# Tuning a minibinder against the phosphatase KdsC

We begin with a helical minibinder of 81 residues. How does it sit on its target? So far we can't say, because the modelling finds no placement it can trust. The target is KdsC, the 3-deoxy-D-manno-octulosonate 8-phosphate phosphatase of a Marinimicrobia bacterium.

Here is the target sequence, possibly a single domain: MIDKIKLIITDVDGILTDGSIYIGKDGDEYKKFNVLDGAAVKYAQFAKIQIAVISGRYSDATTSRMKELGLNELCFQGALNKIKPYEEIRSKLNLDHHEIAYIGDDLIDIPVLEKVGFPICSNDAHEYVKKISKFCTDSNGGEGVFREVVEFILKSQGRFEETLNSIKEQIYKK

And here is our starting binder: SAVEAAGEEFLRELDAIGEKRSDRFKKQARAIVEDAIRDGETAEQLERQMQALYDYWPKSLGKRTEEKYFEFKAKLQALQQ

Predicted structure:
């Protein structure tokens, strides 16, 4: 199962963030992202694991962060029905459910979590989400949940050392 | 298969242990082992996944759970000969 994972889809609020939003004058929205998760995007990319993002809430902050990380082409926001973007991503990448891991924390994530081969939740996810997940991180949302998942998958696939060496080679070549 | 038999025995042994501190490990171990049996994974694949789970575990397991894990690991290693 885990050896077959080719795509990690992640929620944003409560996974890449702690779920908090700062709303400013004129409706500007600010979010706090964790740099540990940003680094993990590179780990996954070196291992040829694709990354997609599905958010129920639209936010320019999310757009900016995903563009910064090179994830904007597979970032879907404003989706109260997460099945729709999930199936769009799956069709675009030509993947089966068993090749996909999804990271969620709340009731809105359940329809996708019930379809994927490797449903994952954060430590502070809703009790019902934890019940249907095959893996629960030790980190709470915003504390490096995505990083923890990437490292676990790469280690489970026996690819963590290879990925680490590839990153070192890139850094050393500079 | 021998991997299936070892996995099923391990899960039965875990179910017999009443160590609350190990309940989360047991749940995650069950998911990994059941998937491995369904998918016909090799002893090497299953051992690698179980090692990742054990290394990931941030708190000490209950003594009885940990003993069964290492017994299971040894069985998987023997099947790789």
């Amino acid at each position: 199962m885990i050896d077959k994972i080719k795509l990690i889809i992640t929620d944003v609020d409560g996974i890449l963030t702690d779920g908090s939003i700062y709303i400013g004058k004129d409706g500007d929205e600010y979010k706090k992202f964790n740099v540990l998760d940003g680094a993990a995007v590179k780990y996954a990319q070196f291992a040829k694991i694709q990354i997609a993002v599905i958010s129920g809430r639209y936010s320019d902050a999310t757009t900016s962060r995903m563009k910064e990380l090179g994830l904007n082409e597979l970032c879907f926001q404003g989706a109260l029905n997460k099945i729709k973007p999930y199936e769009e991503i799956r069709s675009k990448l030509n993947l089966d459910h068993h090749e996909i891991a999804y990271i969620g924390d709340d009731l809105i994530d359940i329809p996708v979590l019930e379809k994927v081969g490797f449903p994952i939740c954060s430590n502070d996810a809703h009790e019902y989400v934890k019940k249907i997940s095959k893996f629960c991180t030790d980190s709470n949302g915003g504390e490096g949940v995505f990083r923890e998942v990437v490292e676990f998958i790469l280690k489970s696939q026996g690819r963590f050392e290879e990925t680490l060496n590839s990153i070192k080679e890139q850094i050393y070549k500079k | 298969s021998a991997v299936e038999a070892a996995g099923e025995e391990f899960l039965r042994e875990l179910d017999a242990i009443g160590e609350k501190r190990s309940d989360r490990f047991k749940k995650q171990a069950r998911a990994i082992v059941e998937d491995a049996i369904r998918d016909g994974e090799t002893a090497e694949q299953l051992e690698r996944q179980m090692q990742a789970l054990y290394d990931y575990w941030p708190k000490s397991l209950g003594k009885r759970t940990e003993e069964k894990y290492f017994e299971f690991k040894a069985k998987l290693q023997a099947l790789q000969q």

Every structure and outcome we discuss is computed, with no experiment behind it. Each round alters the best binder so far, which I call the incumbent, and is judged against it.

## Helix 2 and the loop after helix 3

Round one changes E to Q at position 9 and E to D at position 13, both in helix 1, and Q to S at position 28 in helix 2. Predicted engagement of the target intensifies, and this becomes the incumbent. We now have a pose, in which binder S28 hydrogen-bonds to the backbone of target K134. The other two positions make no lasting contact, although this round alone can't divide the credit.

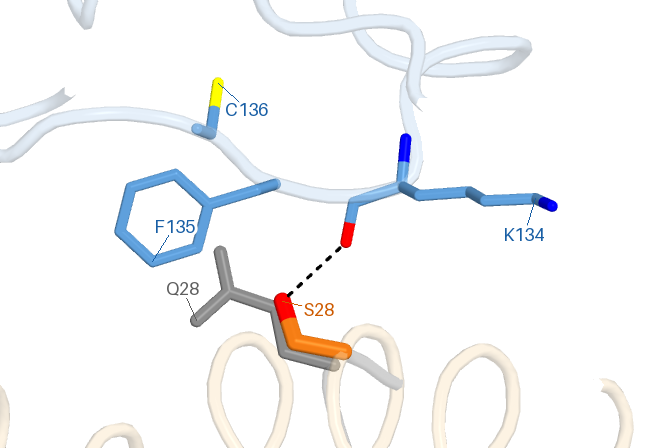
Q to S at position 28 beside target K134, F135 and C136, with the old side chain gray, the new one orange and the target's residues blue. Only one of the repeated predictions is pictured each time, with dashes for its possible hydrogen bonds; the text goes by what most predictions agree on, which may be fewer bonds.

Round two changes R to K at position 21 in helix 2 and S to R at loop position 60. The modelled interaction benefits, so we keep both. Position 21 stays off the target. The serine at 60 had no stable contact either, but arginine is long and positive, and it forms a salt bridge with target D138. Binder W57 also gains a hydrogen bond to D138, while binder R24 trades one with the backbone of target C136 for one with N123.

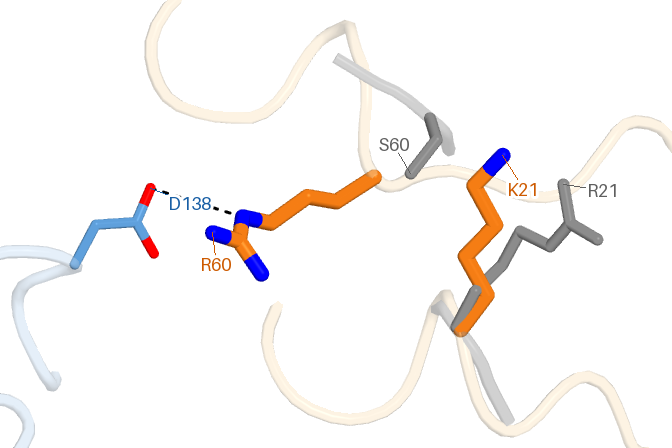
S to R at position 60 and R to K at position 21, with target D138.

Round three tries R to Y at position 60. What that does, basically, is reduce predicted binding, so arginine stays. Uncharged tyrosine only grazes target D138, and both the salt bridge and binder W57's hydrogen bond disappear.

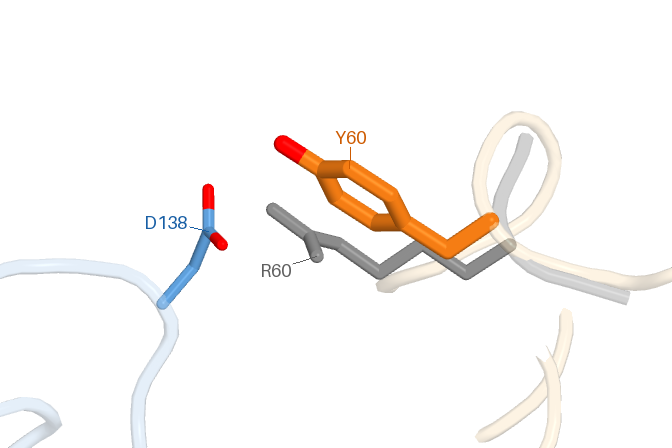
R to Y at position 60, with target D138.

## Helix 4 and the loop after helix 2

Round four changes F to L at position 72, in helix 4. Taken alone, this variant may well bind less tightly than the incumbent, the prediction says, and we drop it. Neither residue holds a contact with the target, so the interface offers no explanation. Perhaps the larger ring supports the binder's own fold.

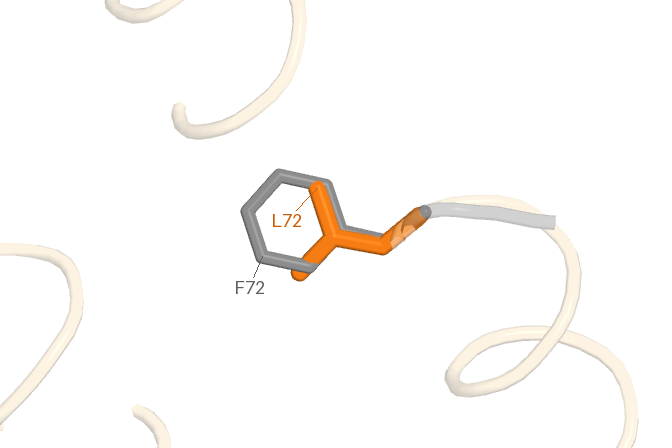
F to L at position 72, with no target residue near enough to draw.

Round five combines D to A at position 23 in helix 2 with R to K at position 64 and K to A at position 68 in helix 4. The trio is expected to lower affinity, and the incumbent stands. None of these positions engages the target before or after. Yet binder R60 loses its salt bridge and binder W57 lets go of target F135 and D138, so the effect seems indirect, and we can't single out a cause.

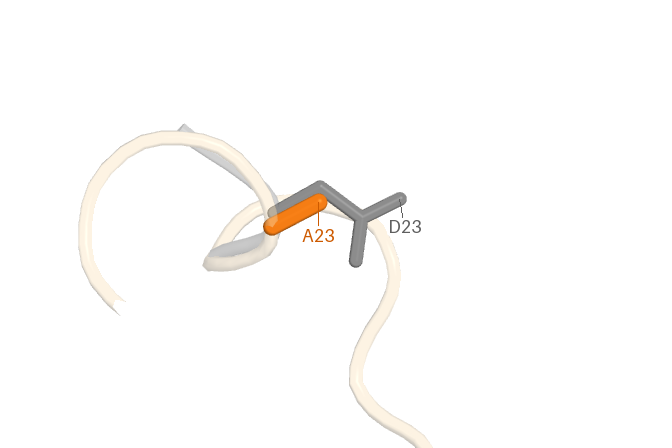
D to A at position 23, with no target residue within drawing distance.

Round six changes E to Q at loop position 41. Engagement is predicted to wane, so we keep glutamate. It rests against target M1, which the glutamine hardly reaches. Binder D35 picks up packing on M1 and binder W57 loses its bond to target D138. Looser packing at 41 may be part of the cost.

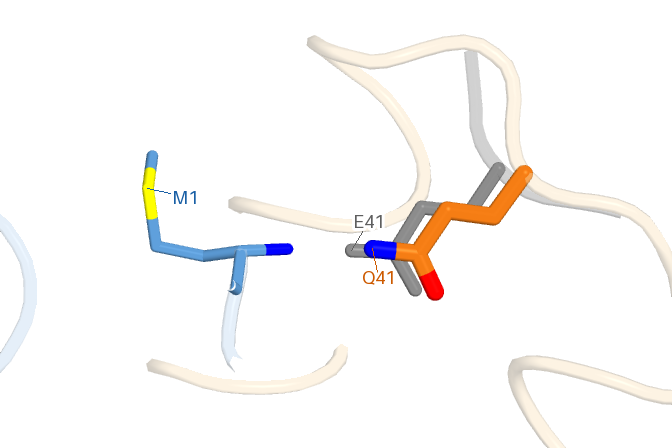
E to Q at position 41, next to target M1.

## Helix 3 and its neighbours

Round seven makes two changes in helix 3, R to L at position 48 and Y to F at position 56. The computed interaction suffers greatly, and neither is kept. The arginine had a salt bridge with target D3 and lay against Q157 and G158, whereas leucine just skims that area. The tyrosine hydrogen-bonded to target E148 and the backbone of D138. Phenylalanine, lacking the hydroxyl, makes neither bond and shifts toward target E151, F152 and K155. Binder R24 and R60 also lose their salt bridges to D138. Either change could be responsible, or both.

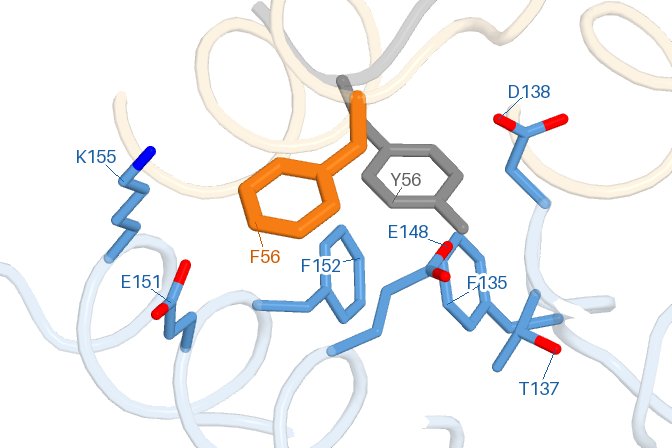
Y to F at position 56, among target F135, T137, D138, E148, E151, F152 and K155.

Round eight changes Q to F at position 49, also in helix 3. Basically, this reduces modelled binding, and we pass on it. Glutamine both packs against target I2 and hydrogen-bonds to its backbone. The ring spreads over target I2, D3 and S156 but cannot make that bond, and binder W57's bond to D138 goes too. Wider contact apparently doesn't make up the difference.

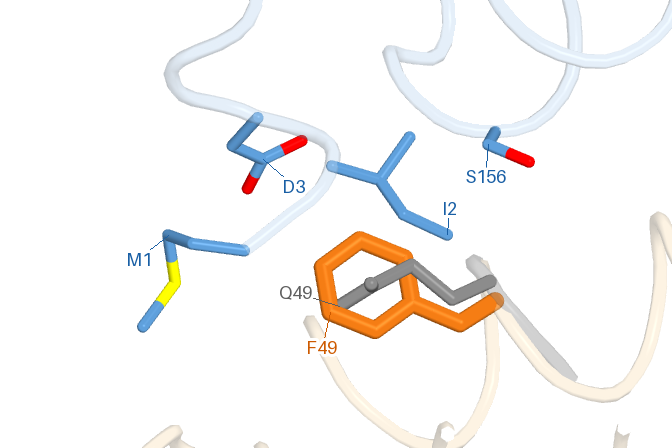
Q to F at position 49, with target M1, I2, D3 and S156.

Round nine changes S back to Q at position 28 in helix 2. On its own, this variant is predicted to bind far less tightly than the incumbent, so serine remains. Where serine bonded to the backbone of target K134, we now have no trustworthy pose at all. This isolates one change from round one, and suggests that glutamine is too long for such a close approach.

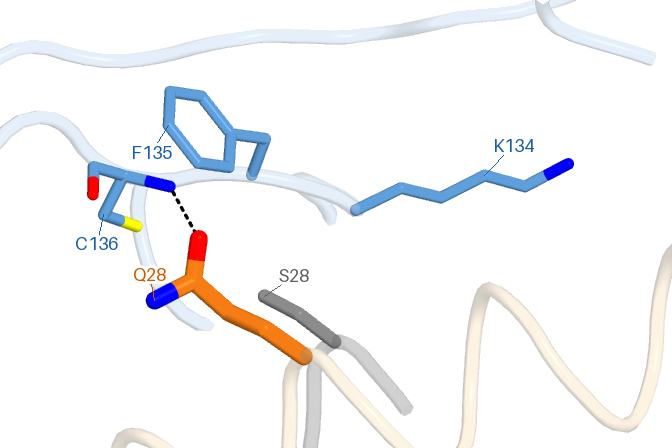
S to Q at position 28, facing target K134, F135 and C136.

Round ten puts A in place of R at loop position 60. That is expected to lower affinity, and the incumbent holds. Alanine is too short to reach target D138, so the salt bridge goes, and binder R24 swaps its bond to target N123 for one to the backbone of C136. As with tyrosine, losing a polar partner for D138 seems costly.

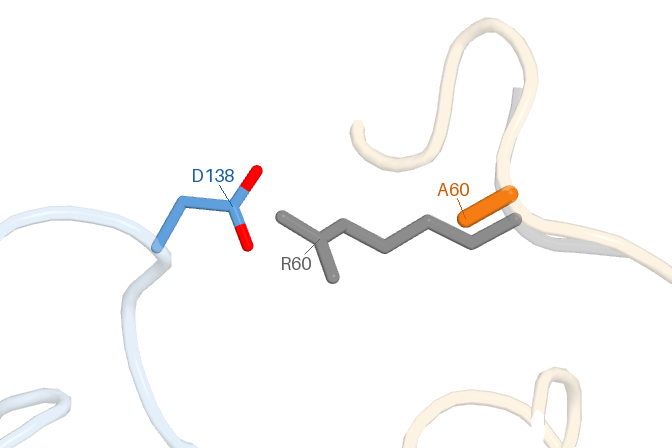
R to A at position 60, with target D138.

Round eleven changes P to K at position 58, at the end of helix 3. Predicted engagement intensifies sharply, and we have a new incumbent. Notice that neither residue makes a steady contact with the target. Instead, binder Y56, W57 and R60 all gain packing on target D138. Proline restricts the backbone and lacks the amide hydrogen a helix uses, so removing it may let this stretch settle. W57 gives up its packing on target F135 and its hydrogen bond to D138, so that bond is evidently dispensable.

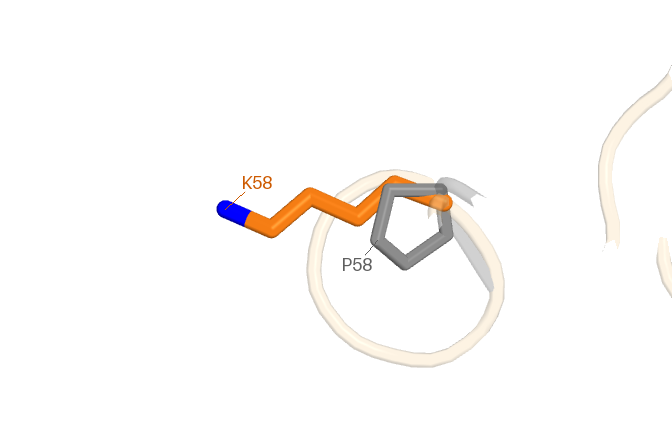
P to K at position 58, with no target residue close enough to appear.

## The contacts along helices 2 and 3

Round twelve pairs R to P at position 24 in helix 2 with E to R at position 67 in helix 4. The modelled interaction is essentially unaffected, so we stay with the incumbent. The arginine at 24 had a hydrogen bond to target N123 and a salt bridge to D138. Proline has neither, and position 67 stays clear of the target. Those bonds may matter less than they appear to, unless the second change compensates.

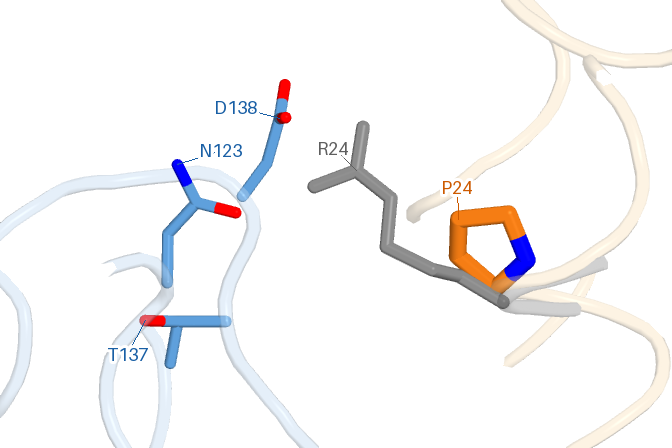
R to P at position 24, near target N123, T137 and D138.

Round thirteen changes D to M at position 35 in helix 2. What this does is reduce predicted binding, and aspartate stays. Its salt bridge with target K134 gives way to methionine packing on F118 and K134. Binder K27 also loses its packing on target K131, and binder Q49 its bond to I2. The lysine seems better served by an opposite charge than by a greasy neighbour.

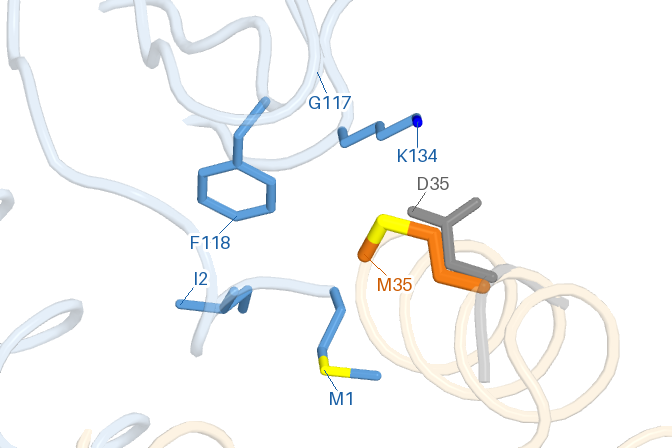
D to M at position 35, with target M1, I2, G117, F118 and K134.

Round fourteen changes Y to K at position 56 in helix 3. Taken alone, the variant is computed to bind much less tightly, and we discard it. Tyrosine lies against target F135, T137, D138 and E148, hydrogen-bonding to E148 and the backbone of D138. Lysine still touches F135 and gains a salt bridge with E148, but loses the hold on T137 and D138. Recall that phenylalanine here, in a paired change, also fared badly. The site probably wants ring and hydroxyl together.

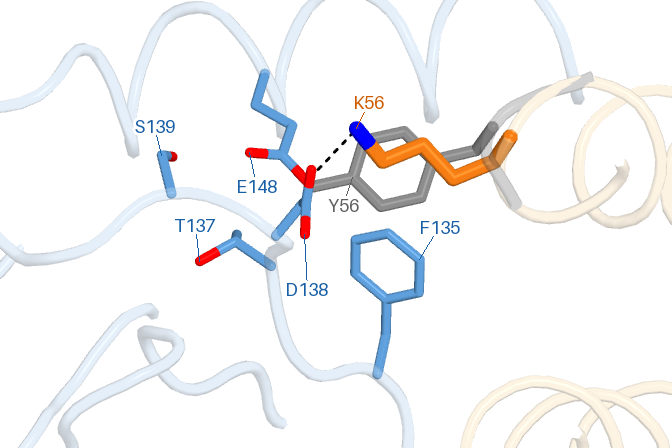
Y to K at position 56, among target F135, T137, D138, S139 and E148.

Round fifteen changes R to Q at both position 24 in helix 2 and loop position 60. The pair is expected to leave affinity about intact, and the incumbent continues. Both salt bridges to target D138 go. Binder Q24 merely brushes target C136, but binder Q60 hydrogen-bonds to D138, which neither tyrosine nor alanine did. So, at least with K58 in the binder, a neutral hydrogen bond may suffice.

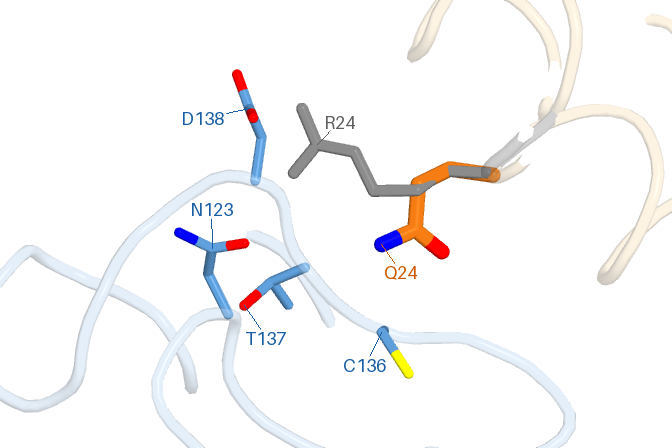
R to Q at position 24, with target N123, C136, T137 and D138.

Round sixteen changes R to Y at position 48 in helix 3. Computed engagement wanes, so we retain arginine. Tyrosine still packs on target G158, but loses the salt bridge to D3, the bond to the backbone of S156 and the packing on Q157. Binder E41 also ends up near D3, negative against negative. Together with the leucine in round seven, this suggests a positive charge suits the spot.

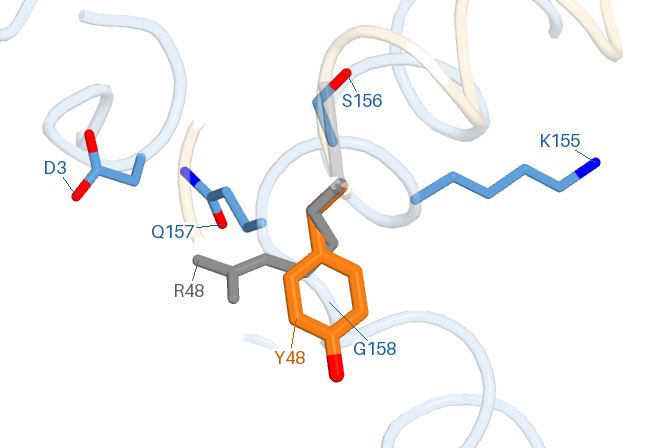
R to Y at position 48, with target D3, K155, S156, Q157 and G158.

Round seventeen tries E to V at loop position 41. The predicted interaction is about unchanged, and we keep the incumbent. Valine packs on target M1 as glutamate does, though binder Q49 loses its bond to target I2. Since glutamine slipped off M1 and did worse, packing may count for more here than charge.

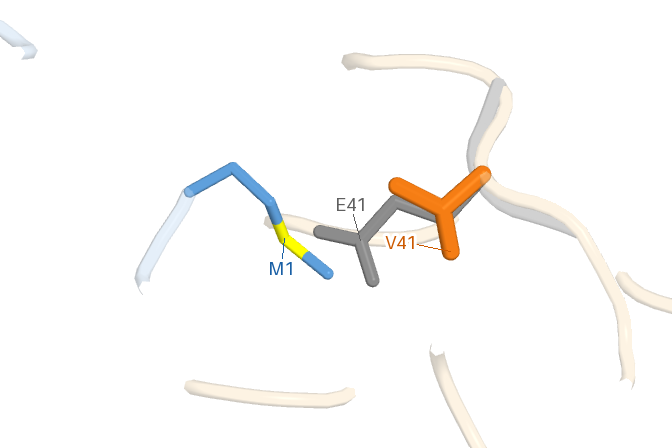
E to V at position 41, next to target M1.

Round eighteen changes S to A at position 28 in helix 2. Basically, that reduces modelled binding, and serine stays. Without the hydroxyl, the bond to the backbone of target K134 is gone, and alanine only brushes K134 and F135. It does keep a pose, unlike glutamine, so small size and the hydroxyl both seem to help.

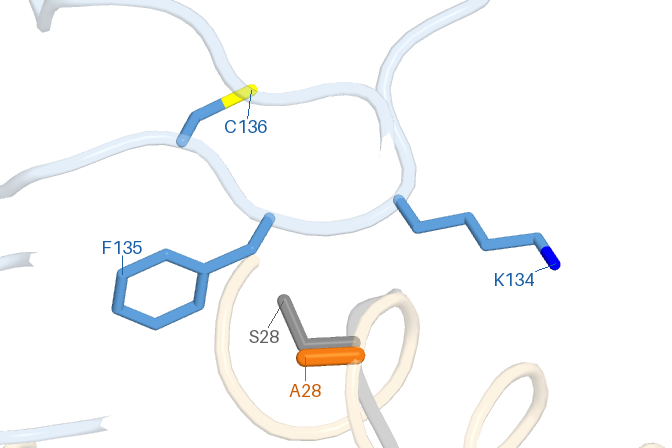
S to A at position 28, facing target K134, F135 and C136.

## The whole interface

Our best design is the one from round eleven, with a confidently modelled interface and far better predicted binding than the start. Relative to the start, the binder carries Q9, D13, K21, S28, K58 and R60.

Its sequence is: SAVEAAGEQFLRDLDAIGEKKSDRFKKSARAIVEDAIRDGETAEQLERQMQALYDYWKKRLGKRTEEKYFEFKAKLQALQQ

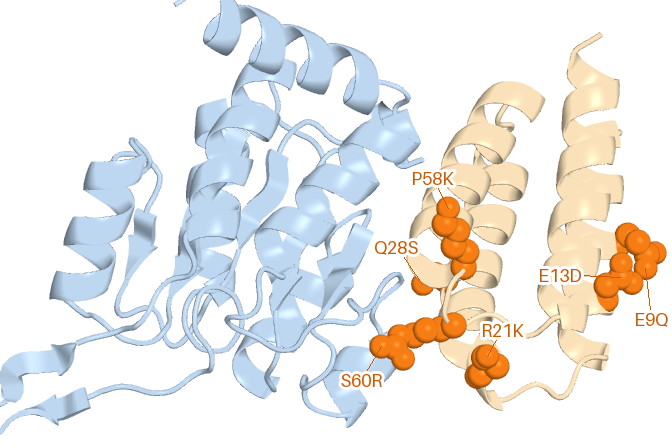
The final complex, with the target pale blue, the binder pale orange and the side chains that differ from the start as orange spheres.

So what does this target want? The predictions favor a binder that holds it with helices 2 and 3. On helix 2, they favor a small hydroxyl side chain at 28 for the backbone of target K134, and an acid at 35 for its charge. On helix 3, they favor arginine at 48 for target D3, glutamine at 49 for the backbone of I2, and tyrosine at 56 between F135, D138 and E148. Binder A52 and L53 pack on target F152, though we never vary them.

In the loops, the models favor a residue at 41 that packs on target M1, and one at 60 that can bond to target D138. Position 24 looks tolerant. Away from direct contact, they favor lysine over proline at 58 and phenylalanine over leucine at 72. What they warn against is glutamine at 28, lysine at 56, and trading the polar bonds at 35, 48 and 49 for nonpolar bulk.